Engineer: A tyrosine on a helix meets several nanobody side chains at this site on a CoA-binding protein from a Leptospiraceae bacterium.

The target sequence is: MENVVLEKLKKKDLKIFLIGATNDKTKYGNTIYRDLKSKNIEVYGINPKATTIENDKAYHTIHEPNVKPDILNFVVPPKIGIEIIRDAINSGFDNFWLQPGAESEEIISLLEANKKNYLAHSCVMVQTR

The starting nanobody is: DVQLVESGGGLVQPGGSLRLSCAASGRSFRFDNMGWFRQAPGKEREFVVAIDYIGRTKDAVSLEGRFTISRDNAKNTVYLQINSLRPEDTAVYYCASVKPGEKEFPTDPDDFDYWGQGTLVTVSS

Predicted complex (target, then binder):
Amino acid sequence: MENVVLEKLKKKDLKIFLIGATNDKTKYGNTIYRDLKSKNIEVYGINPKATTIENDKAYHTIHEPNVKPDILNFVVPPKIGIEIIRDAINSGFDNFWLQPGAESEEIISLLEANKKNYLAHSCVMVQTR
Amino acid sequence: DVQLVESGGGLVQPGGSLRLSCAASGRSFRFDNMGWFRQAPGKEREFVVAIDYIGRTKDAVSLEGRFTISRDNAKNTVYLQINSLRPEDTAVYYCASVKPGEKEFPTDPDDFDYWGQGTLVTVSS
């Protein structure tokens, strides 16, 4: 069965919120941001402490961009991600991508309990090649 | 139970080559960041080379590219190819792993959760 979140990659004007985007070049959040940009994917960097990422406008919360994302992609530790996921669920976001290391049993149980679409154990850089 | 087991160590002559293996078991290590470290007598354990879950590698600059890491996810195994061996490469070589996190290439031993027992490489002087 094809994963609903993975199928969103076929959308022409794909919009991705990258939760954990960063200017820190030692972190996957920077590499993923730059990779998606190089592929001309409309990526919005979400980082509570950054106003710019790679000289692009960045956003402190998932509520600041004035667009509806197709995918929320998480590249943060589960302890941080779960609170953002609770907020996103309560705000009607539906499609969750958990990068390797961003998942936990608690997060997956939460998403399943709220009937949300999710993908875990998959890297967006690999899947968009 | 999670386990990493190194093999392939031994006595080699200077200028030779050696391939070490690290067999992982207990679960899939496909998404783990994997690394090789070494410890010479009287010295601290030092970083040699790492490979991340998408296949990118990073090596210690001081080793001049003589150490190459690779992985075979189907065999749950990581390799270390050592070329142009020198007497100062004599050490116990350790395989290490950590589940993926925010950091792309952890190089501090304290960043790694699982360790093998080590395999001794001795380069004759």

Analyst: That is target Tyr28, contacted by binder Asn33, Asp52, Tyr53, Glu102 and Glu104. All structures and outcomes here are predictions, not measurements, and real binding may differ.

Engineer: The first trial makes Phe31→Pro in CDR1 and Ile54→Trp in CDR2. The phenylalanine rests on target Pro100 and His121, the isoleucine on Cys123 and Val126. What happens?

Analyst: The ranking is about level, and the starting design remains the current lead. The nanobody docks differently, with Pro31 against target Asp87 and Trp54 among target residues including Ile19, Ile46 and Ile80, so this says little about the original site.

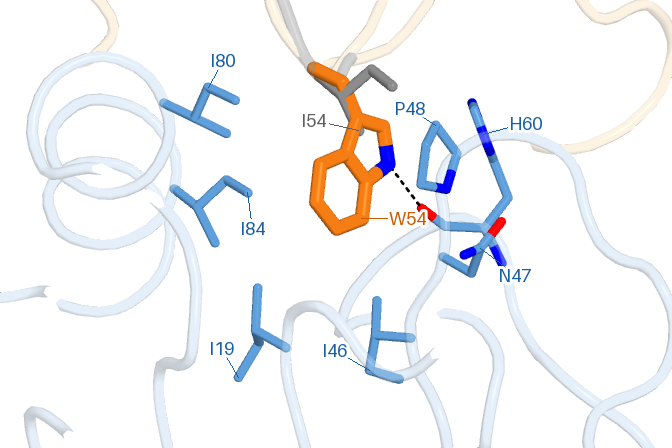
Ile54→Trp near target Ile19, Ile46 and Ile80, with the old binder overlaid on the new pose (old side chain gray, new orange, target blue). Dashes in these pictures mark polar contacts in a single prediction; the text counts only contacts that most of the models share.

Engineer: What about Phe31→Arg with Pro100→Ser? That CDR3 proline lies against the target's own Pro100.

Analyst: Predicted affinity decreases. Arg31 keeps target His121 but loses Pro100, which Ser100 only grazes. Polar side chains probably cover that nonpolar ring poorly.

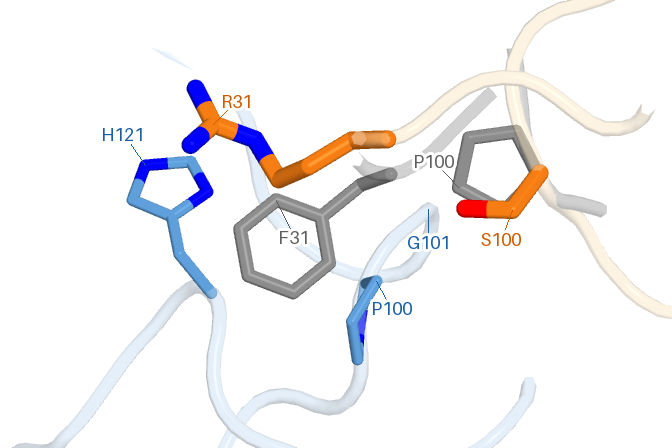
Phe31→Arg and Pro100→Ser beside target Pro100, Gly101 and His121.

Engineer: And Lys103→Glu with Pro106→Leu, in CDR3? The lysine skims target Thr26, Lys27 and Tyr28; the proline has no lasting contact.

Analyst: This ranks higher and becomes the current lead. Glu103 hydrogen-bonds to target Thr26 and leans on Lys27, while Leu106 stays unengaged. Reversing the charge beside that lysine may help despite nearby target Asp24, though neither mutation is tested alone.

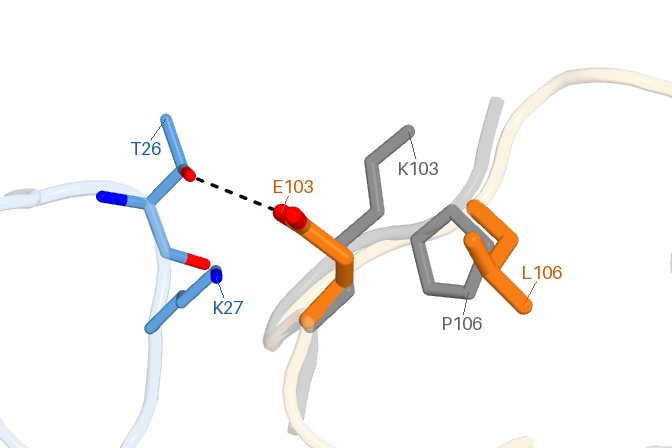
Lys103→Glu and Pro106→Leu, with target Thr26 and Lys27.

Engineer: How do Tyr53→Leu and Pro100→Val fare? Both old residues touch target Pro100, and the CDR2 tyrosine also meets Tyr28 and Cys123.

Analyst: They rank lower. Val100 touches target Tyr28 and Pro100, but Leu53 no longer reaches that proline, and binder Asp52 loses its hydrogen bond to Tyr28. Leucine may be too short to span the patch.

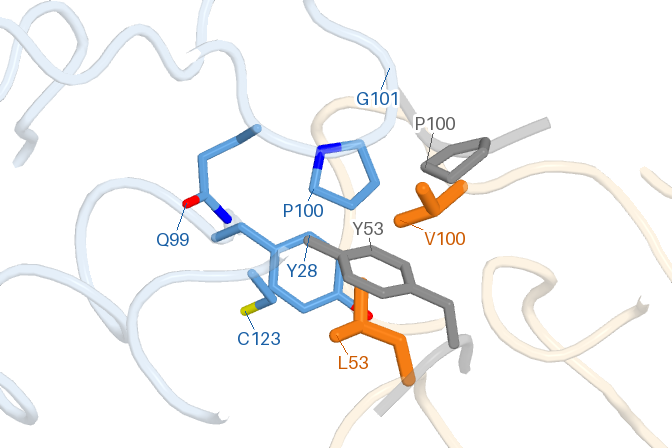
Tyr53→Leu and Pro100→Val near target Tyr28, Pro100 and Cys123.

Engineer: What of Tyr53→Val, Arg56→Leu and Glu104→Gln? Arg56 in CDR2 brushes target Tyr28 and Thr31. Glu104 in CDR3 lies along target Thr26 through Tyr28, hydrogen-bonding to Thr31 and the Thr26 backbone.

Analyst: Predicted affinity decreases sharply. No reliable pose emerges, so contacts cannot tell us which mutation is responsible.

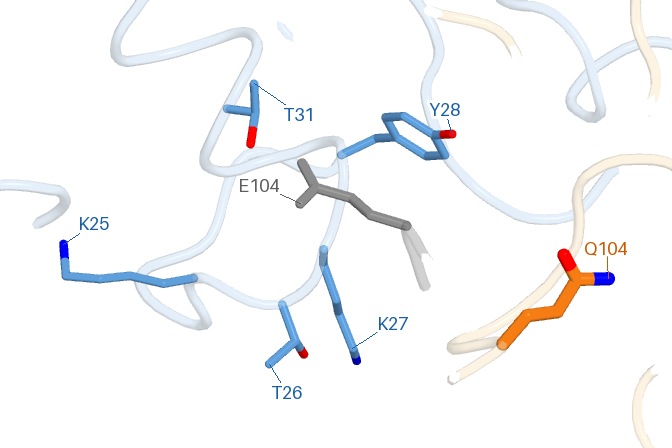
Glu104→Gln overlaid on the earlier pose, near target Thr26, Tyr28 and Thr31.

Engineer: Suppose the lightly touching Arg56 changes as Arg56→Lys, alongside Arg30→Glu at a CDR1 position without stable contact?

Analyst: Predicted affinity increases, and both join the current lead. Glu30 remains unengaged and Lys56 just grazes target Thr31. Elsewhere, binder Phe31 gains target Ser122, Ile54 trades target Cys123 for Met125, and Asp52 loses its hydrogen bond. These mixed shifts leave the gain unexplained.

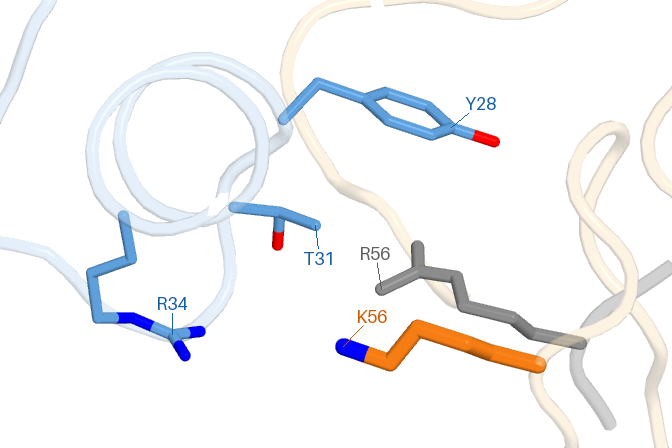
Arg56→Lys with target Tyr28, Thr31 and Arg34.

Engineer: What if Tyr53→Leu comes with Glu102→Ser? That CDR3 glutamate forms a salt bridge with target Lys27, touches Pro77 and bonds backbone to backbone with Tyr28.

Analyst: The pair ranks lower. Ser102 retains only the backbone bond, and Leu53 again misses target Pro100. Either loss could matter, even though binder Glu103 now bridges to Lys27.

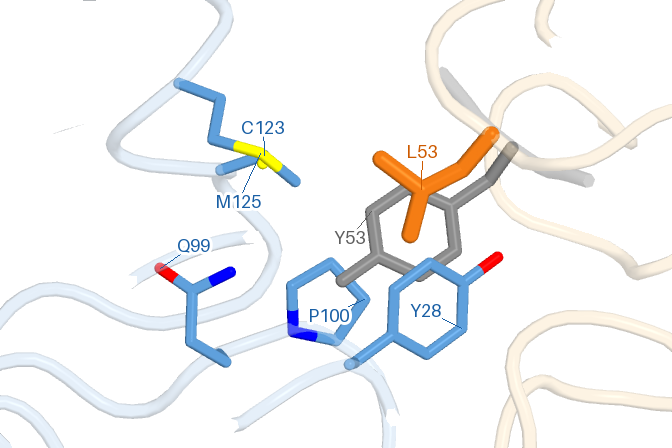
Tyr53→Leu near target Tyr28, Pro100 and Cys123.

Engineer: And Asn33→Arg in CDR1 with Gly101→Leu in CDR3? The asparagine hydrogen-bonds to target Tyr28, which the glycine hardly reaches.

Analyst: That ranks far lower. Arg33 holds no contact, Leu101 adds none, and binder Asp52 stops resting against Tyr28. Larger residues may fit poorly here, or the loop may need glycine's flexibility.

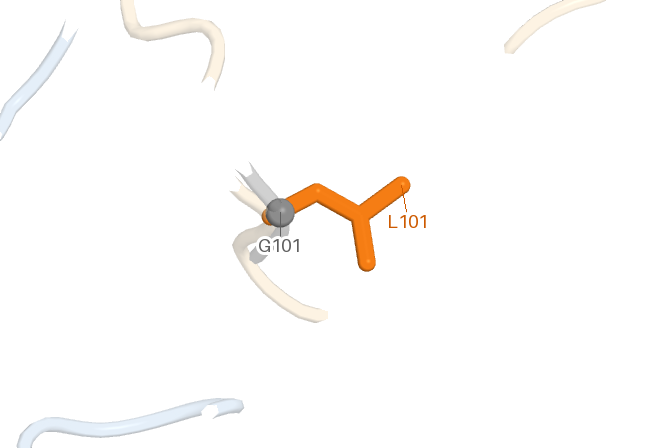
Gly101→Leu, with no target residue close enough to draw.

Engineer: How about Asp52→Lys in CDR2 and Phe105→Leu in CDR3? The aspartate sits against target Tyr28; the phenylalanine skims Thr26.

Analyst: There is a large decrease in predicted affinity, with no dependable pose. A long, positive side chain might disrupt the fit around Tyr28, but the two mutations cannot be separated.

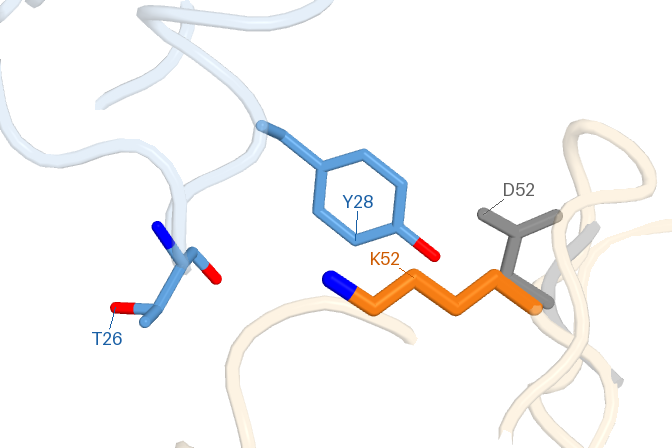
Asp52→Lys overlaid on the earlier pose, beside target Thr26 and Tyr28.

Engineer: What do Phe31→Tyr and Asn33→Tyr do? Phe31 now covers target Pro100, His121 and Ser122, and Asn33 still bonds to Tyr28.

Analyst: The variant ranks lower. Tyr31 keeps those contacts and adds a hydrogen bond to the His121 backbone, while binder Asp52 regains its bond to Tyr28. Tyr33, however, has no steady partner, so bulk there may be the problem.

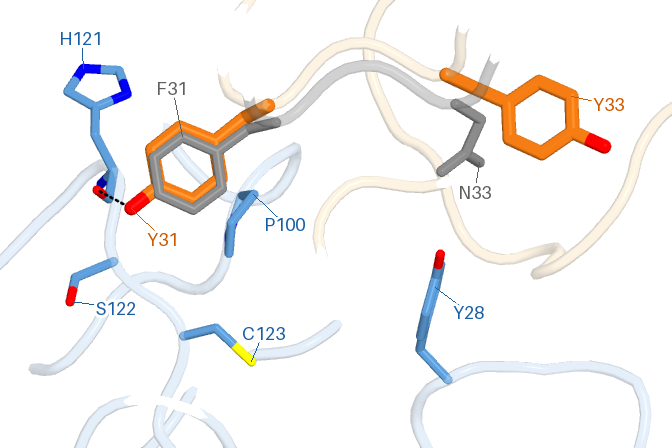
Phe31→Tyr and Asn33→Tyr with target Tyr28, Pro100 and His121.

Engineer: And Gly55→Asp, at a CDR2 position lacking steady contact, with Pro100→Phe, opposite target Pro100?

Analyst: Predicted affinity decreases greatly. Phe100 reaches target Tyr28, Pro100 and Gly101, Asp55 stays unengaged, and binder Phe31 loses target Ser122. Contacts hardly explain the drop; replacing glycine and proline may disturb loop shape.

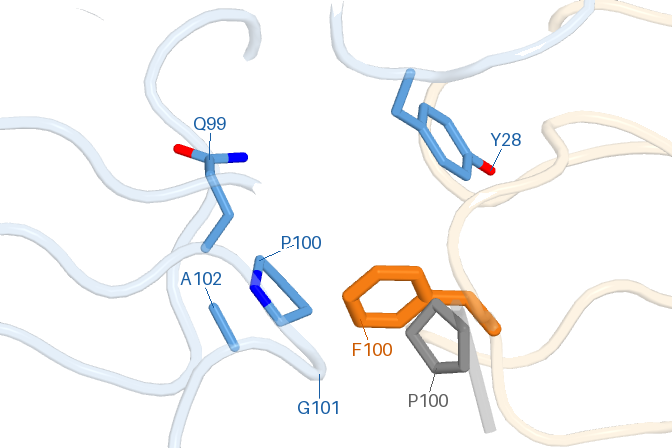
Pro100→Phe near target Tyr28, Pro100 and Gly101.

Engineer: What follows from Asn33→Thr, Glu103→Tyr and Glu104→Met? The old side chains hydrogen-bond to target Tyr28, Thr26 and Thr31, respectively.

Analyst: The design ranks higher, and the current lead takes all three. Thr33 only brushes Tyr28, but Tyr103 lies on target Thr26 and Lys27, and Met104 spans Thr26, Lys27, Tyr28 and Thr31, keeping the backbone bond. Binder Asp52 bonds to Tyr28 again, and Ile54 now touches it. Better packing and less repulsion from target Asp24 plausibly outweigh the lost bonds.

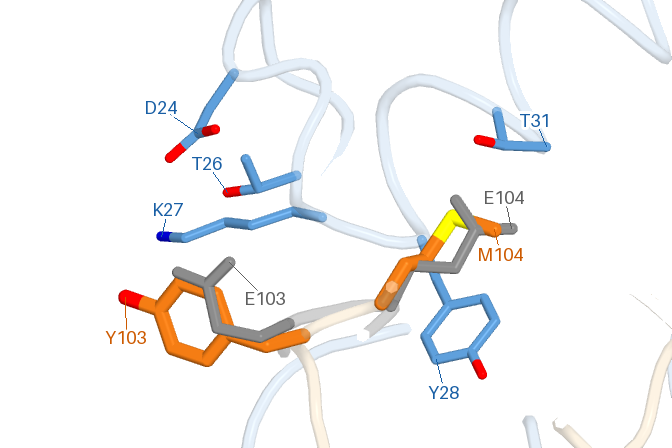
Glu104→Met and Glu103→Tyr with target Asp24, Thr26, Lys27, Tyr28 and Thr31.

Engineer: From there, what about Tyr53→Phe, Tyr103→Phe and Met104→Ser? Tyr53 still spans target Tyr28, Pro100 and Cys123.

Analyst: This ranks much lower. Both phenylalanines keep the tyrosines' contacts. Ser104 hydrogen-bonds to the target Thr26 backbone but packs only against Tyr28, which binder Ile54 no longer touches. Reduced packing probably contributes.

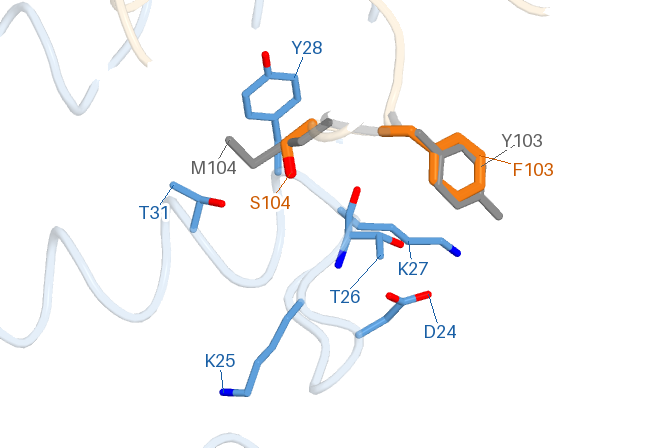
Met104→Ser and Tyr103→Phe near target Thr26, Lys27 and Tyr28.

Engineer: And just Tyr53→Phe with Met104→Ser, leaving Tyr103 on target Thr26 and Lys27?

Analyst: Predicted affinity decreases against the current lead, though less steeply. The same packing is lost, so the comparison suggests Tyr103's hydroxyl helps in this background, for reasons the contacts don't reveal.

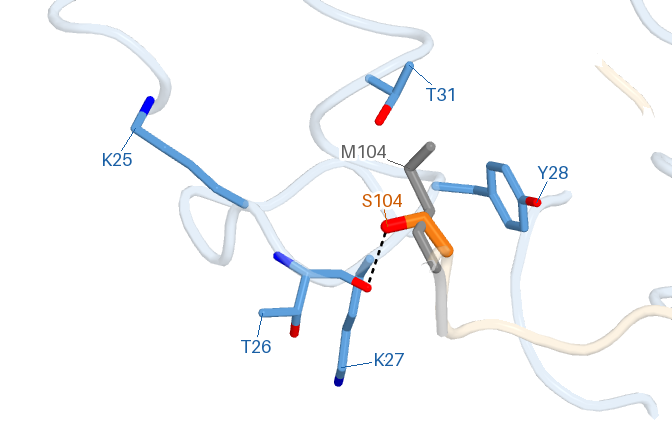
Met104→Ser beside target Thr26, Tyr28 and Thr31.

Engineer: What about Tyr103→Asn and Met104→Ala, where both old residues cover target Thr26 and Lys27?

Analyst: It ranks lower. Asn103 makes only glancing contact, while Ala104 keeps the backbone bond and target Tyr28 but loses Lys27 and Thr31. Smaller side chains seem to leave this stretch poorly covered.

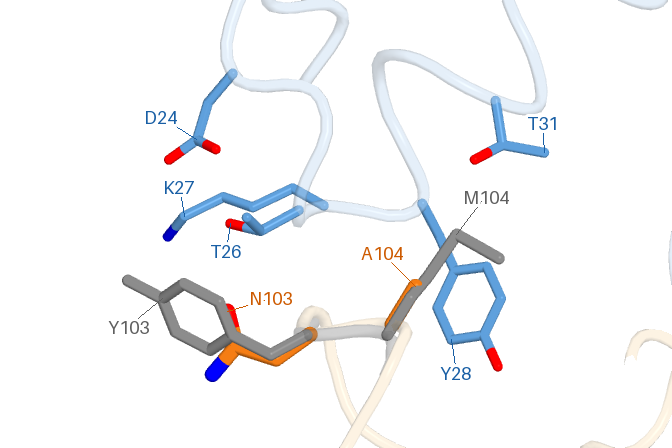
Met104→Ala and Tyr103→Asn with target Thr26, Lys27, Tyr28 and Thr31.

Engineer: How do Tyr53→Trp and Glu102→Leu compare? The tyrosine holds its usual patch, and the glutamate still pairs with target Lys27.

Analyst: Predicted affinity decreases steeply. Trp53 keeps the same partners. Leu102 retains the backbone bond and touches target Val75, Val76 and Pro77, but cannot form the salt bridge. That loss is a likely cause, although tryptophan's bulk may contribute.

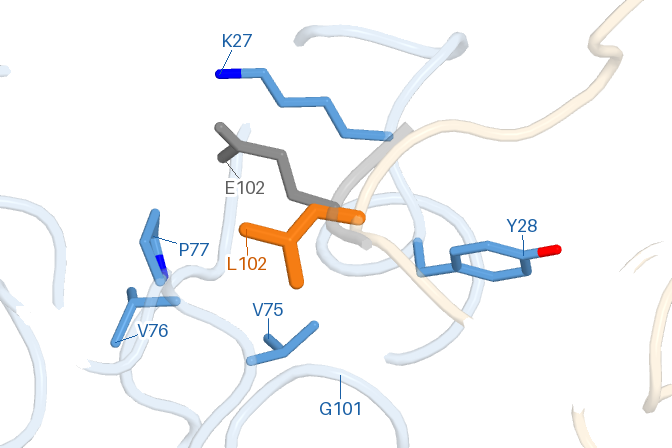
Glu102→Leu near target Lys27, Val75, Val76 and Pro77.

Engineer: Which design is best overall?

Analyst: The one carrying Arg30→Glu, Asn33→Thr, Arg56→Lys, Lys103→Tyr, Glu104→Met and Pro106→Leu. It ranks far higher than the start, with a confidently predicted interface.

Its sequence is: DVQLVESGGGLVQPGGSLRLSCAASGRSFEFDTMGWFRQAPGKEREFVVAIDYIGKTKDAVSLEGRFTISRDNAKNTVYLQINSLRPEDTAVYYCASVKPGEYMFLTDPDDFDYWGQGTLVTVSS

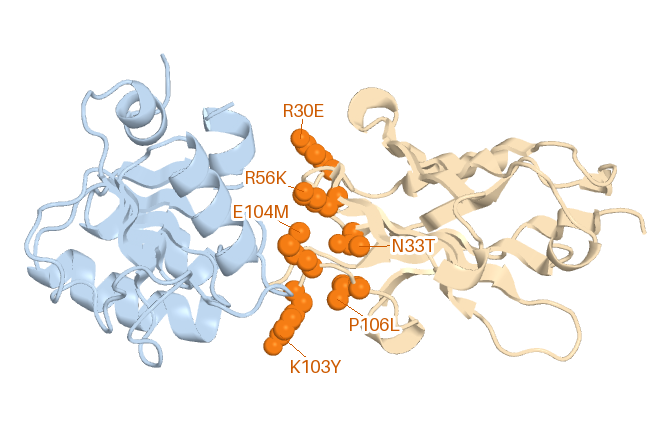
The final complex, with the target pale blue, the binder pale orange and changed side chains as orange spheres.

Engineer: So what does this target want from a binder?

Analyst: The predictions favor surrounding target Tyr28 with a hydrogen-bonding aspartate at binder position 52, tyrosine at 53, and nonpolar Ile54 and Met104. The rings of binder Phe31, Tyr53 and Pro100 cover target Pro100. Along target Thr26 and Lys27, they favor a negative charge at 102, tyrosine at 103 and a long side chain at 104, with backbone hydrogen bonds anchoring CDR3.

Because mutations come in groups, individual preferences are inferences. Still, the predictions argue against bulk at 33, lysine at 52, smaller residues at 53 or 104, replacing binder Pro100, and giving up Glu102's salt bridge for nonpolar contact.